# Substitutions in a nanobody against a Ruania BON domain-containing protein

The target is a BON domain-containing protein from Ruania.

Target sequence: MRTTRKEASVAKAQVAVRLAGHDTSIGLHIDDGGGYAVRVNVASEQIAQAVRTLIGDEVDGVPVRVRVVGQVGMR

Starting nanobody, numbered sequentially along the chain: EVQLVESGGGLVQPGGSLRLSCAASGRTSSVDAYGWFRQAPGKGRELVASILTINDKTYYPDSVEGRFTISRDNAKRMVYLQMNSLRAEDTAVYYCAAVEWPSDNDYNLYWGQGTQVTVSS

Folding the sequences together gives this model.
């Protein structure tokens, strides 16, 4: 089942307000299944785990994918 | 740009009620969500209520669900937080926040100055 861009945009707003004050970047992307998802970019795995605890894997049926950015050359 | 000004904080006894107001000004037609956050001394800022402007869908964490209610009056550009059954642990500075997204991959976050709520005997 594929989430629409409109569904994902609503989910993005919910994620953004819930993560307000965290050092995150939030956008939309097309997931591996062709539907839209919310992508949350964070600076470290520690922050990624905090985001997963606060948000989980989805909001209103829309997938939330957390990615650590700037990890090139790190361990 | 969006400006937010909170009001309505004060001293209240445990079990009491208080209503916070947030006056929004500027380009409020582009706001996609409003939220109320609180910050107790020595702690991080935590979300206590949010509302989406597209459909008025609300969210509350377990710590306040059933006691706090967020609402809007779009004509007056006001956001409210009704707080009932207040407890000492609700003591904090409460902040209004606004979120807008000008594109799929970007968002803006605006904060008010905060209003103090103190729950004490």
């Amino acid at each position: 089942m594929r989430t629409t861009r409109k569904e994902a945009s609503v989910a993005k707003a919910q994620v953004a307000v819930r993560l307000a004050g965290h050092d995150t970047s939030i956008g939309l992307h097309i997931d591996d299944g062709g539907g839209y998802a919310v992508r949350v970019n964070v600076a470290s795995e520690q922050i990624a785990q905090a985001v997963r605890t606060l948000i989980g894997d989805e909001v209103d049926g829309v997938p939330v994918r957390v990615r650590v950015v700037g990890q090139v050359g790190m361990r | 740009e969006v400006q937010l000004v909170e009001s309505g904080g004060g001293l209240v006894q445990p079990g009491g009620s208080l209503r916070l107001s947030c006056a929004a000004s500027g380009r409020t037609s582009s706001v996609d969500a409003y939220g109320w956050f609180r910050q107790a001394p020595g702690k991080g800022r935590e979300l206590v209520a949010s509302i989406l402007t597209i459909n008025d869908k609300t969210y509350y964490p377990d710590s306040v669900e059933g006691r706090f209610t967020i609402s809007r009056d779009n004509a007056k550009r006001m956001v409210y937080l009704q707080m009932n059954s207040l407890r000492a642990e609700d003591t904090a500075v409460y902040y209004c926040a606004a979120v807008e997204w000008p594109s799929d991959n970007d968002y803006n976050l605006y904060w008010g100055q905060g209003t103090q709520v103190t729950v004490s005997s």

All structures and binding outcomes here are computed predictions, and none comes from an experiment.

## Round 1: Y59A and W101Y

The Y59A/W101Y variant looks like a worse binder in the prediction than the starting design, which remains the baseline. In that design, CDR2 Tyr59 lies against target Arg18, and CDR3 Trp101 covers target Ser9, Lys12 and Ala13. The variant cannot be placed reliably on the target, and the effects of its two substitutions cannot be separated.

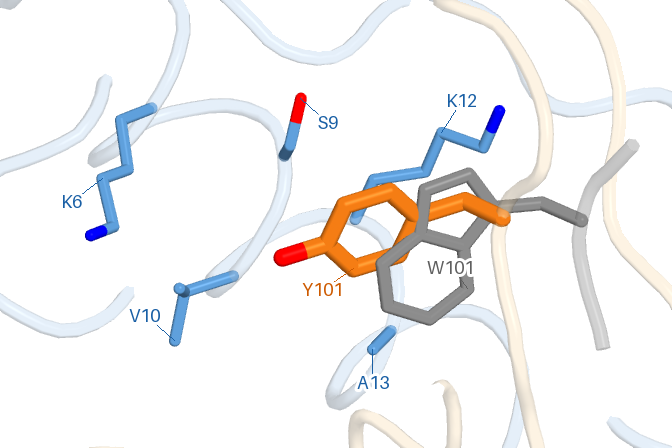
W101Y near target Ser9, Lys12 and Ala13, with the old side chain gray, the new one orange and target residues blue. Throughout, dashed lines are the polar contacts of just the one model drawn; the text follows the consensus of the predictions, so the two can differ.

## Round 2: L52M and Y107F

Swapping in L52M and Y107F is expected to weaken binding, so neither is kept. CDR2 Leu52 touches target Ala13, and CDR3 Tyr107 rests on target Ile26. Methionine is more flexible than leucine, and phenylalanine lacks tyrosine's hydroxyl, but the variant's position is too uncertain to show which matters.

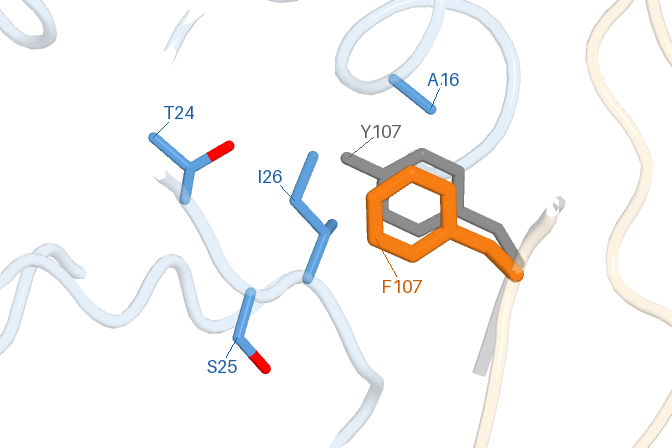
Y107F overlaid on the baseline pose, near target Ala16, Thr24 and Ile26.

## Round 3: Y59N

Y59N may render the binder less potent, according to the model, and is dropped. No dependable binding geometry emerges. Asparagine is short and polar, so it probably cannot replace the broad ring surface that binder Tyr59 offers the long side chain of target Arg18.

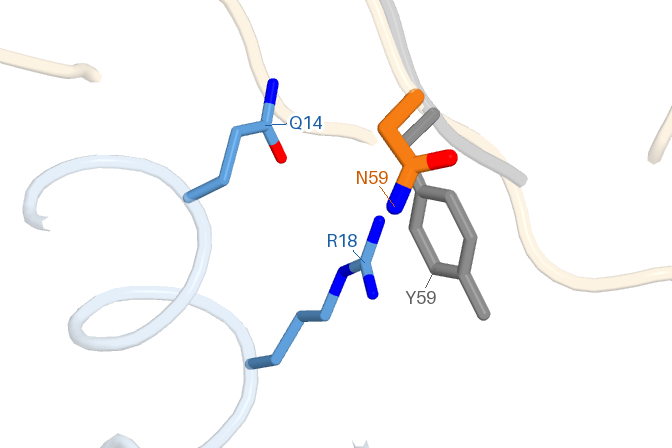
Y59N beside target Gln14 and Arg18.

## Round 4: W101F

W101F makes predicted binding stronger and becomes the baseline. Binder Phe101 keeps tryptophan's contacts with target Lys12 and Ala13, while trading Ser9 for Ala16. A smaller nonpolar side chain seems to sit more comfortably on this stretch of the target's helix.

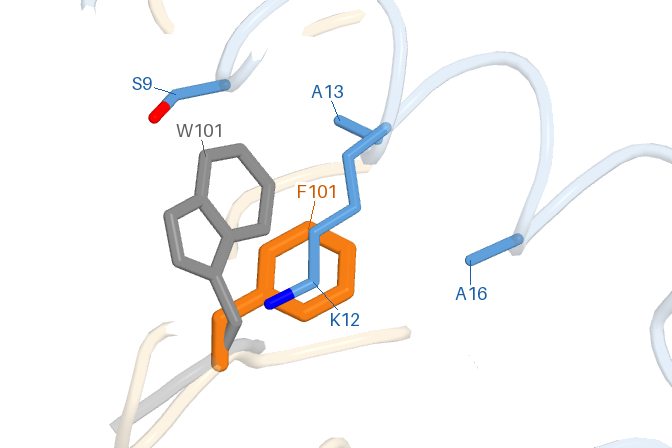
W101F among target Ser9, Lys12, Ala13 and Ala16.

## Round 5: G35L

G35L is computed to be a large regression and is discarded. CDR1 Gly35 only grazes target Val17, which binder Ala33, Phe37, Ser50 and Val99 already surround in the starting design. The variant has no trustworthy pose, plausibly because leucine crowds a space that glycine leaves open.

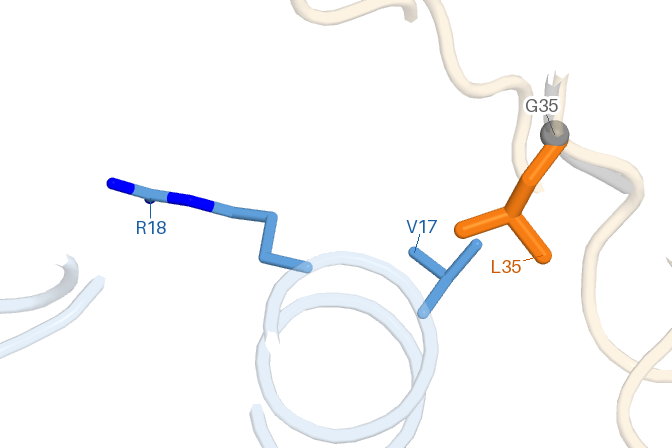
G35L overlaid on the baseline pose, beside target Val17 and Arg18.

## Round 6: V99Q

The V99Q variant looks like a far worse binder in the model, so the baseline stands. CDR3 Val99 meets target Val17 in a compact hydrophobic contact. Glutamine leaves the placement unresolved, and its longer, polar side chain is probably a poor match for that surface.

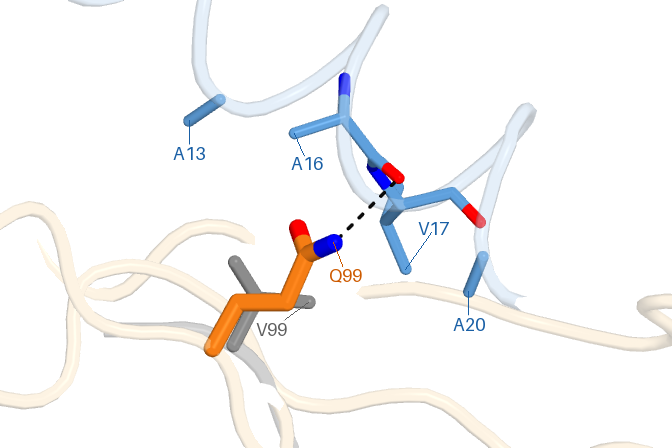
V99Q near target Ala13, Ala16, Val17 and Ala20.

## Round 7: Y59F

Swapping in Y59F leaves predicted binding about equally good, and tyrosine stays. In the baseline, binder Tyr59 touches both Gln14 and Arg18 of the target. Phenylalanine retains only Arg18, while binder Val99 gains a contact with target Ala16. The ring appears to matter more than its hydroxyl.

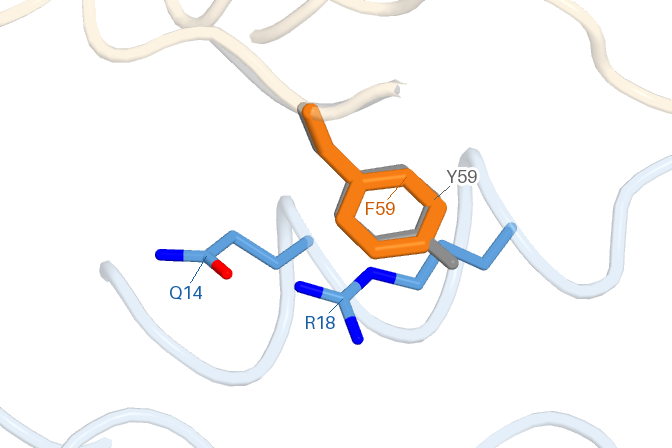
Y59F beside target Gln14 and Arg18.

## Round 8: Y59N

Y59N, now made alongside Phe101, is predicted to render the binder far less potent and is not kept. Where binder Tyr59 lies against target Gln14 and Arg18, the asparagine variant again yields no reliable arrangement. The contrast with phenylalanine suggests that this position needs an aromatic surface.

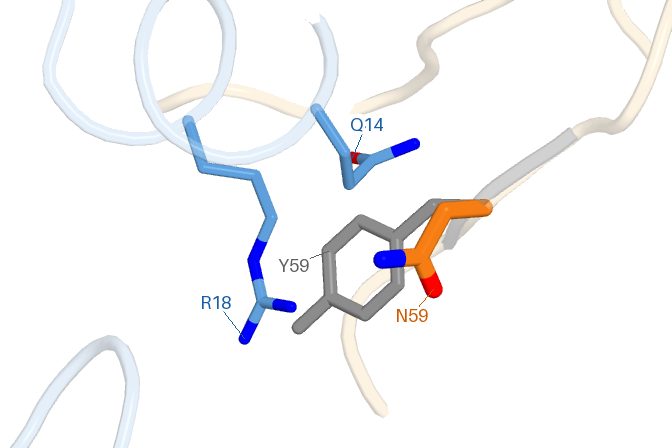
Y59N overlaid on the baseline pose, beside target Gln14 and Arg18.

## Round 9: G35M and K57N

Together, G35M and K57N make computed binding much weaker, leaving the baseline unchanged. Methionine adds bulk at binder position 35, next to target Val17. Asparagine removes the charge that lets CDR2 Lys57 form a salt bridge with target Asp60. Either could explain why the variant cannot be positioned with confidence.

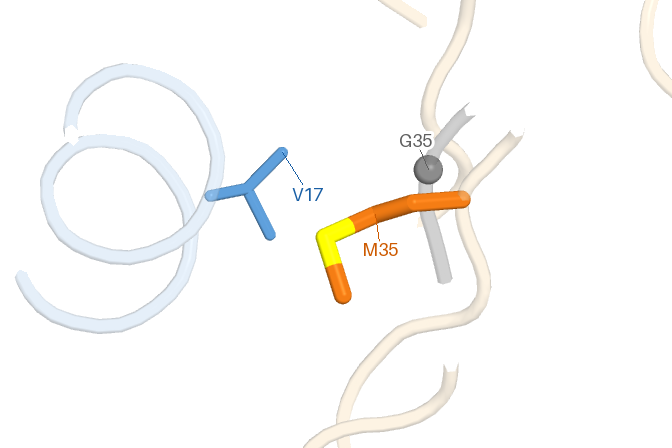
G35M next to target Val17.

## Round 10: L109I

L109I is a predicted regression and is set aside. At CDR3 position 109, both leucine and isoleucine contact target Ala20, although elsewhere binder Tyr59 loses touch with target Gln14. These small differences do not clearly explain the result.

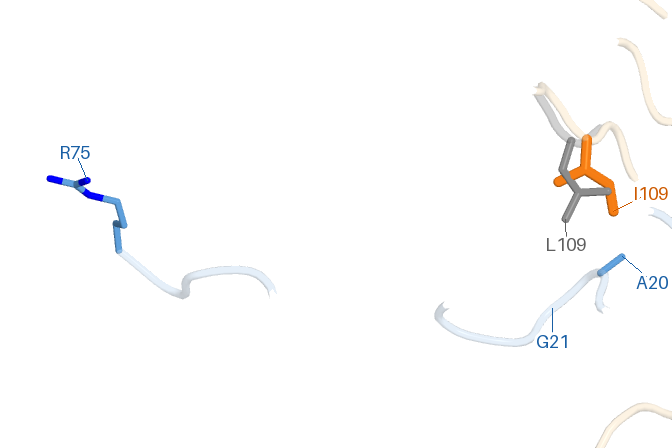
L109I near target Ala20, Gly21 and Arg75.

## Round 11: F101P

The F101P variant looks neither better nor worse in the prediction, so Phe101 stays. Proline gives up the ring's packing on target Lys12, Ala13 and Ala16, merely brushing Lys12, and binder Tyr59 loses target Gln14. New contacts may compensate: binder Asp32 reaches target Ala13, and binder Val99 and Tyr107 reach target Ala16.

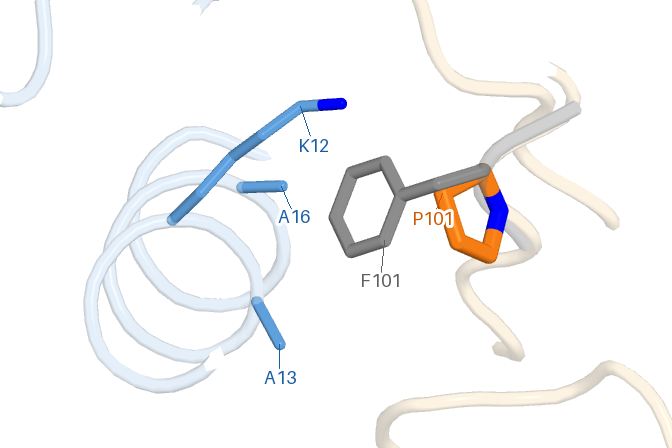
F101P near target Lys12, Ala13 and Ala16.

## Round 12: F101L

Swapping in F101L is expected to give a stronger binder, and this variant becomes the baseline. Binder Leu101 holds target Lys12 and Ala13 but releases Ala16. Binder Tyr59 also loses target Gln14, and binder Asn105 loses a hydrogen bond to the backbone of target Leu28. Lost contacts do not explain a gain, though a medium aliphatic side chain may fit better than either an aromatic group or proline.

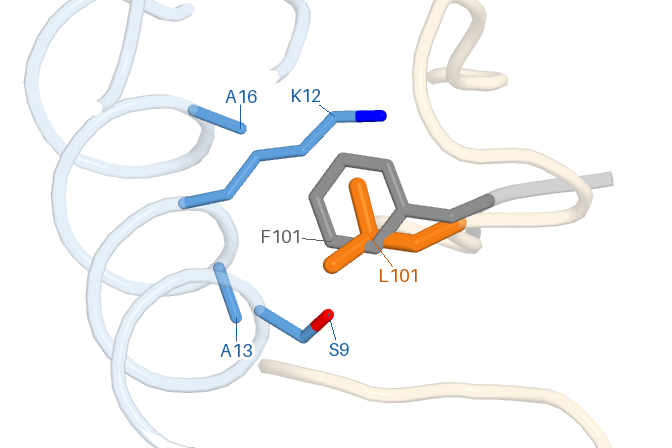
F101L among target Ser9, Lys12, Ala13 and Ala16.

## Round 13: N105D

N105D leaves the binder about equally potent in the model and is not adopted. CDR3 Asn105 only skims target Lys12, Ile26, Gly27 and Leu28, and aspartate is similarly distant from target Lys12, Ser25 and Ile26. The added negative charge forms no salt bridge, which may be why it changes so little.

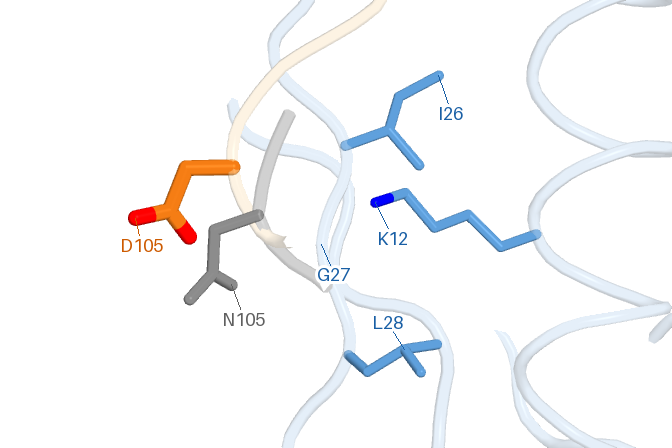
N105D near target Lys12, Ile26, Gly27 and Leu28.

## Round 14: Y34H and L52Q

Y34H with L52Q makes predicted binding weaker, so both are dropped. CDR1 position 34 has only marginal contact with target Val17, whether tyrosine or histidine. Binder Gln52 exchanges leucine's packing on target Ala13 and Gln14 for a hydrogen bond to the backbone of target Val10. That may be a poor trade, but Y34H could also contribute.

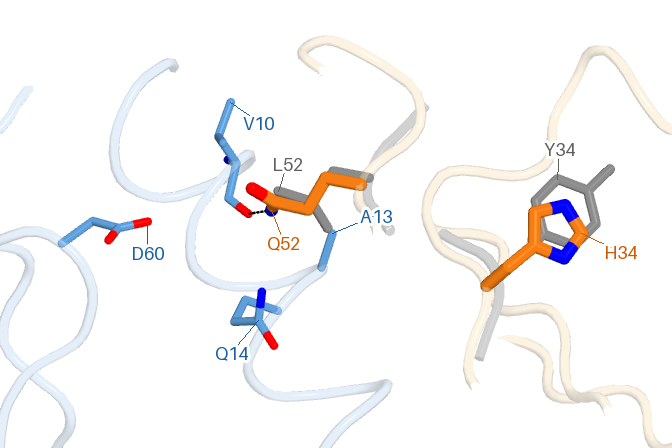
L52Q and Y34H, with target Val10, Ala13, Gln14 and Asp60.

## Round 15: I54V and L109T

I54V with L109T is a computed improvement, and both enter the baseline. CDR2 Val54 preserves isoleucine's contact with target Val10. Binder Thr109, smaller and more polar than leucine, largely withdraws from target Ala20, while binder Tyr107 gains a hydrogen bond to target Thr24. That bond may help, but neither substitution can be credited alone.

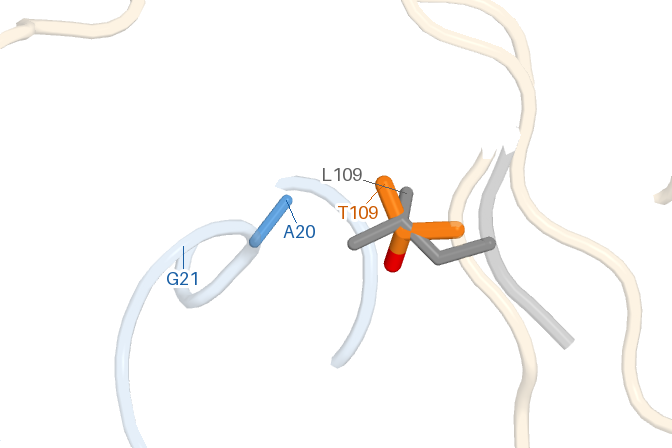
L109T beside target Ala20 and Gly21.

## Round 16: L101F and D106S

The L101F/D106S variant looks like a far worse binder in the prediction, and the baseline holds. Binder Phe101 regains target Ala16, but CDR3 Ser106 loses the backbone hydrogen bond between Asp106 and target Lys12 and only grazes target Ile26. Binder Phe37 and Asp104 also lose their packing on target Val17 and Leu28, respectively. Round 12 already favors leucine at position 101, and the larger drop here suggests, without proving, an added cost from D106S.

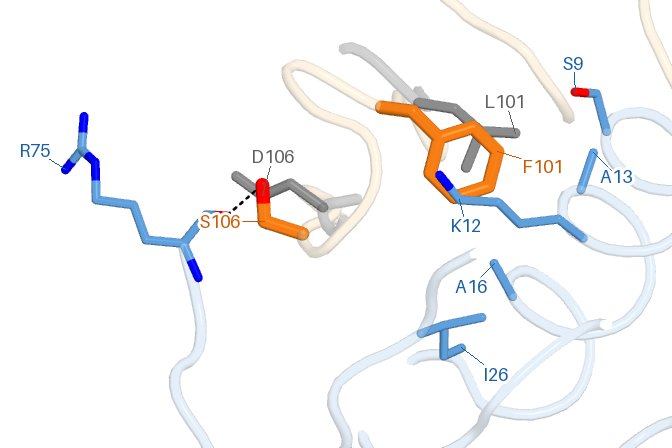
L101F and D106S, with target Ser9, Lys12, Ala13, Ala16 and Ile26.

## The final design

The best design comes from round 15 and differs from the start by I54V, W101L and L109T. It is predicted to bind far better than the starting nanobody, with moderate confidence in the modelled interface.

Final sequence: EVQLVESGGGLVQPGGSLRLSCAASGRTSSVDAYGWFRQAPGKGRELVASILTVNDKTYYPDSVEGRFTISRDNAKRMVYLQMNSLRAEDTAVYYCAAVELPSDNDYNTYWGQGTQVTVSS

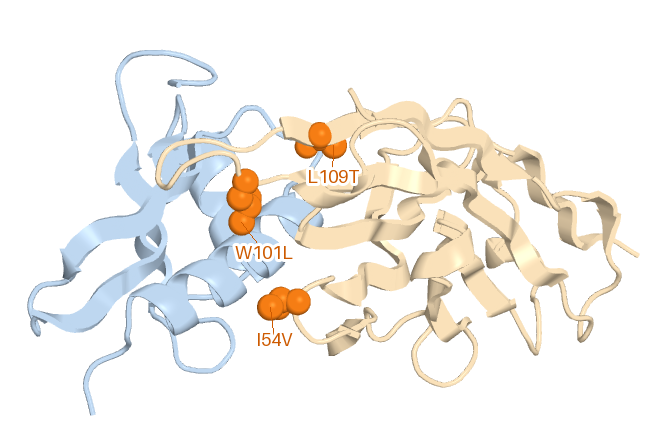
The final complex, with the target pale blue, the binder pale orange and side chains that differ from the start as orange spheres.

## What this target wants from a binder

The predictions favor close, mostly nonpolar packing along the target's helix. Binder Ala33, Phe37, Ser50 and Val99 surround target Val17, while binder Phe37 and Trp111 cover target Ala20. Binder Leu52 and Val54 meet target Ala13 and Val10, respectively. Binder position 59 favors an aromatic ring against target Arg18, and position 101 does best with leucine against target Lys12 and Ala13. Threonine is accommodated at binder position 109, at least alongside Val54.

Polar contacts complete the modelled interface. Binder Lys57 and Asp104 form salt bridges with target Asp60 and Arg5, respectively, and Asp104 also pairs backbone to backbone with target Leu28. Binder residues 103, 104 and 106 make backbone hydrogen bonds with target Lys12, and binder Ser50 and Tyr107 hydrogen-bond to target Gln14 and Thr24. These links are mostly inferred to matter from the structure, since none is tested alone.

The predictions argue against bulk at binder position 35, a long polar side chain at 99, loss of the ring at 59 and isoleucine at 109. More tentatively, they discourage replacing binder Leu52, Lys57 or Asp106, which change only in paired substitutions.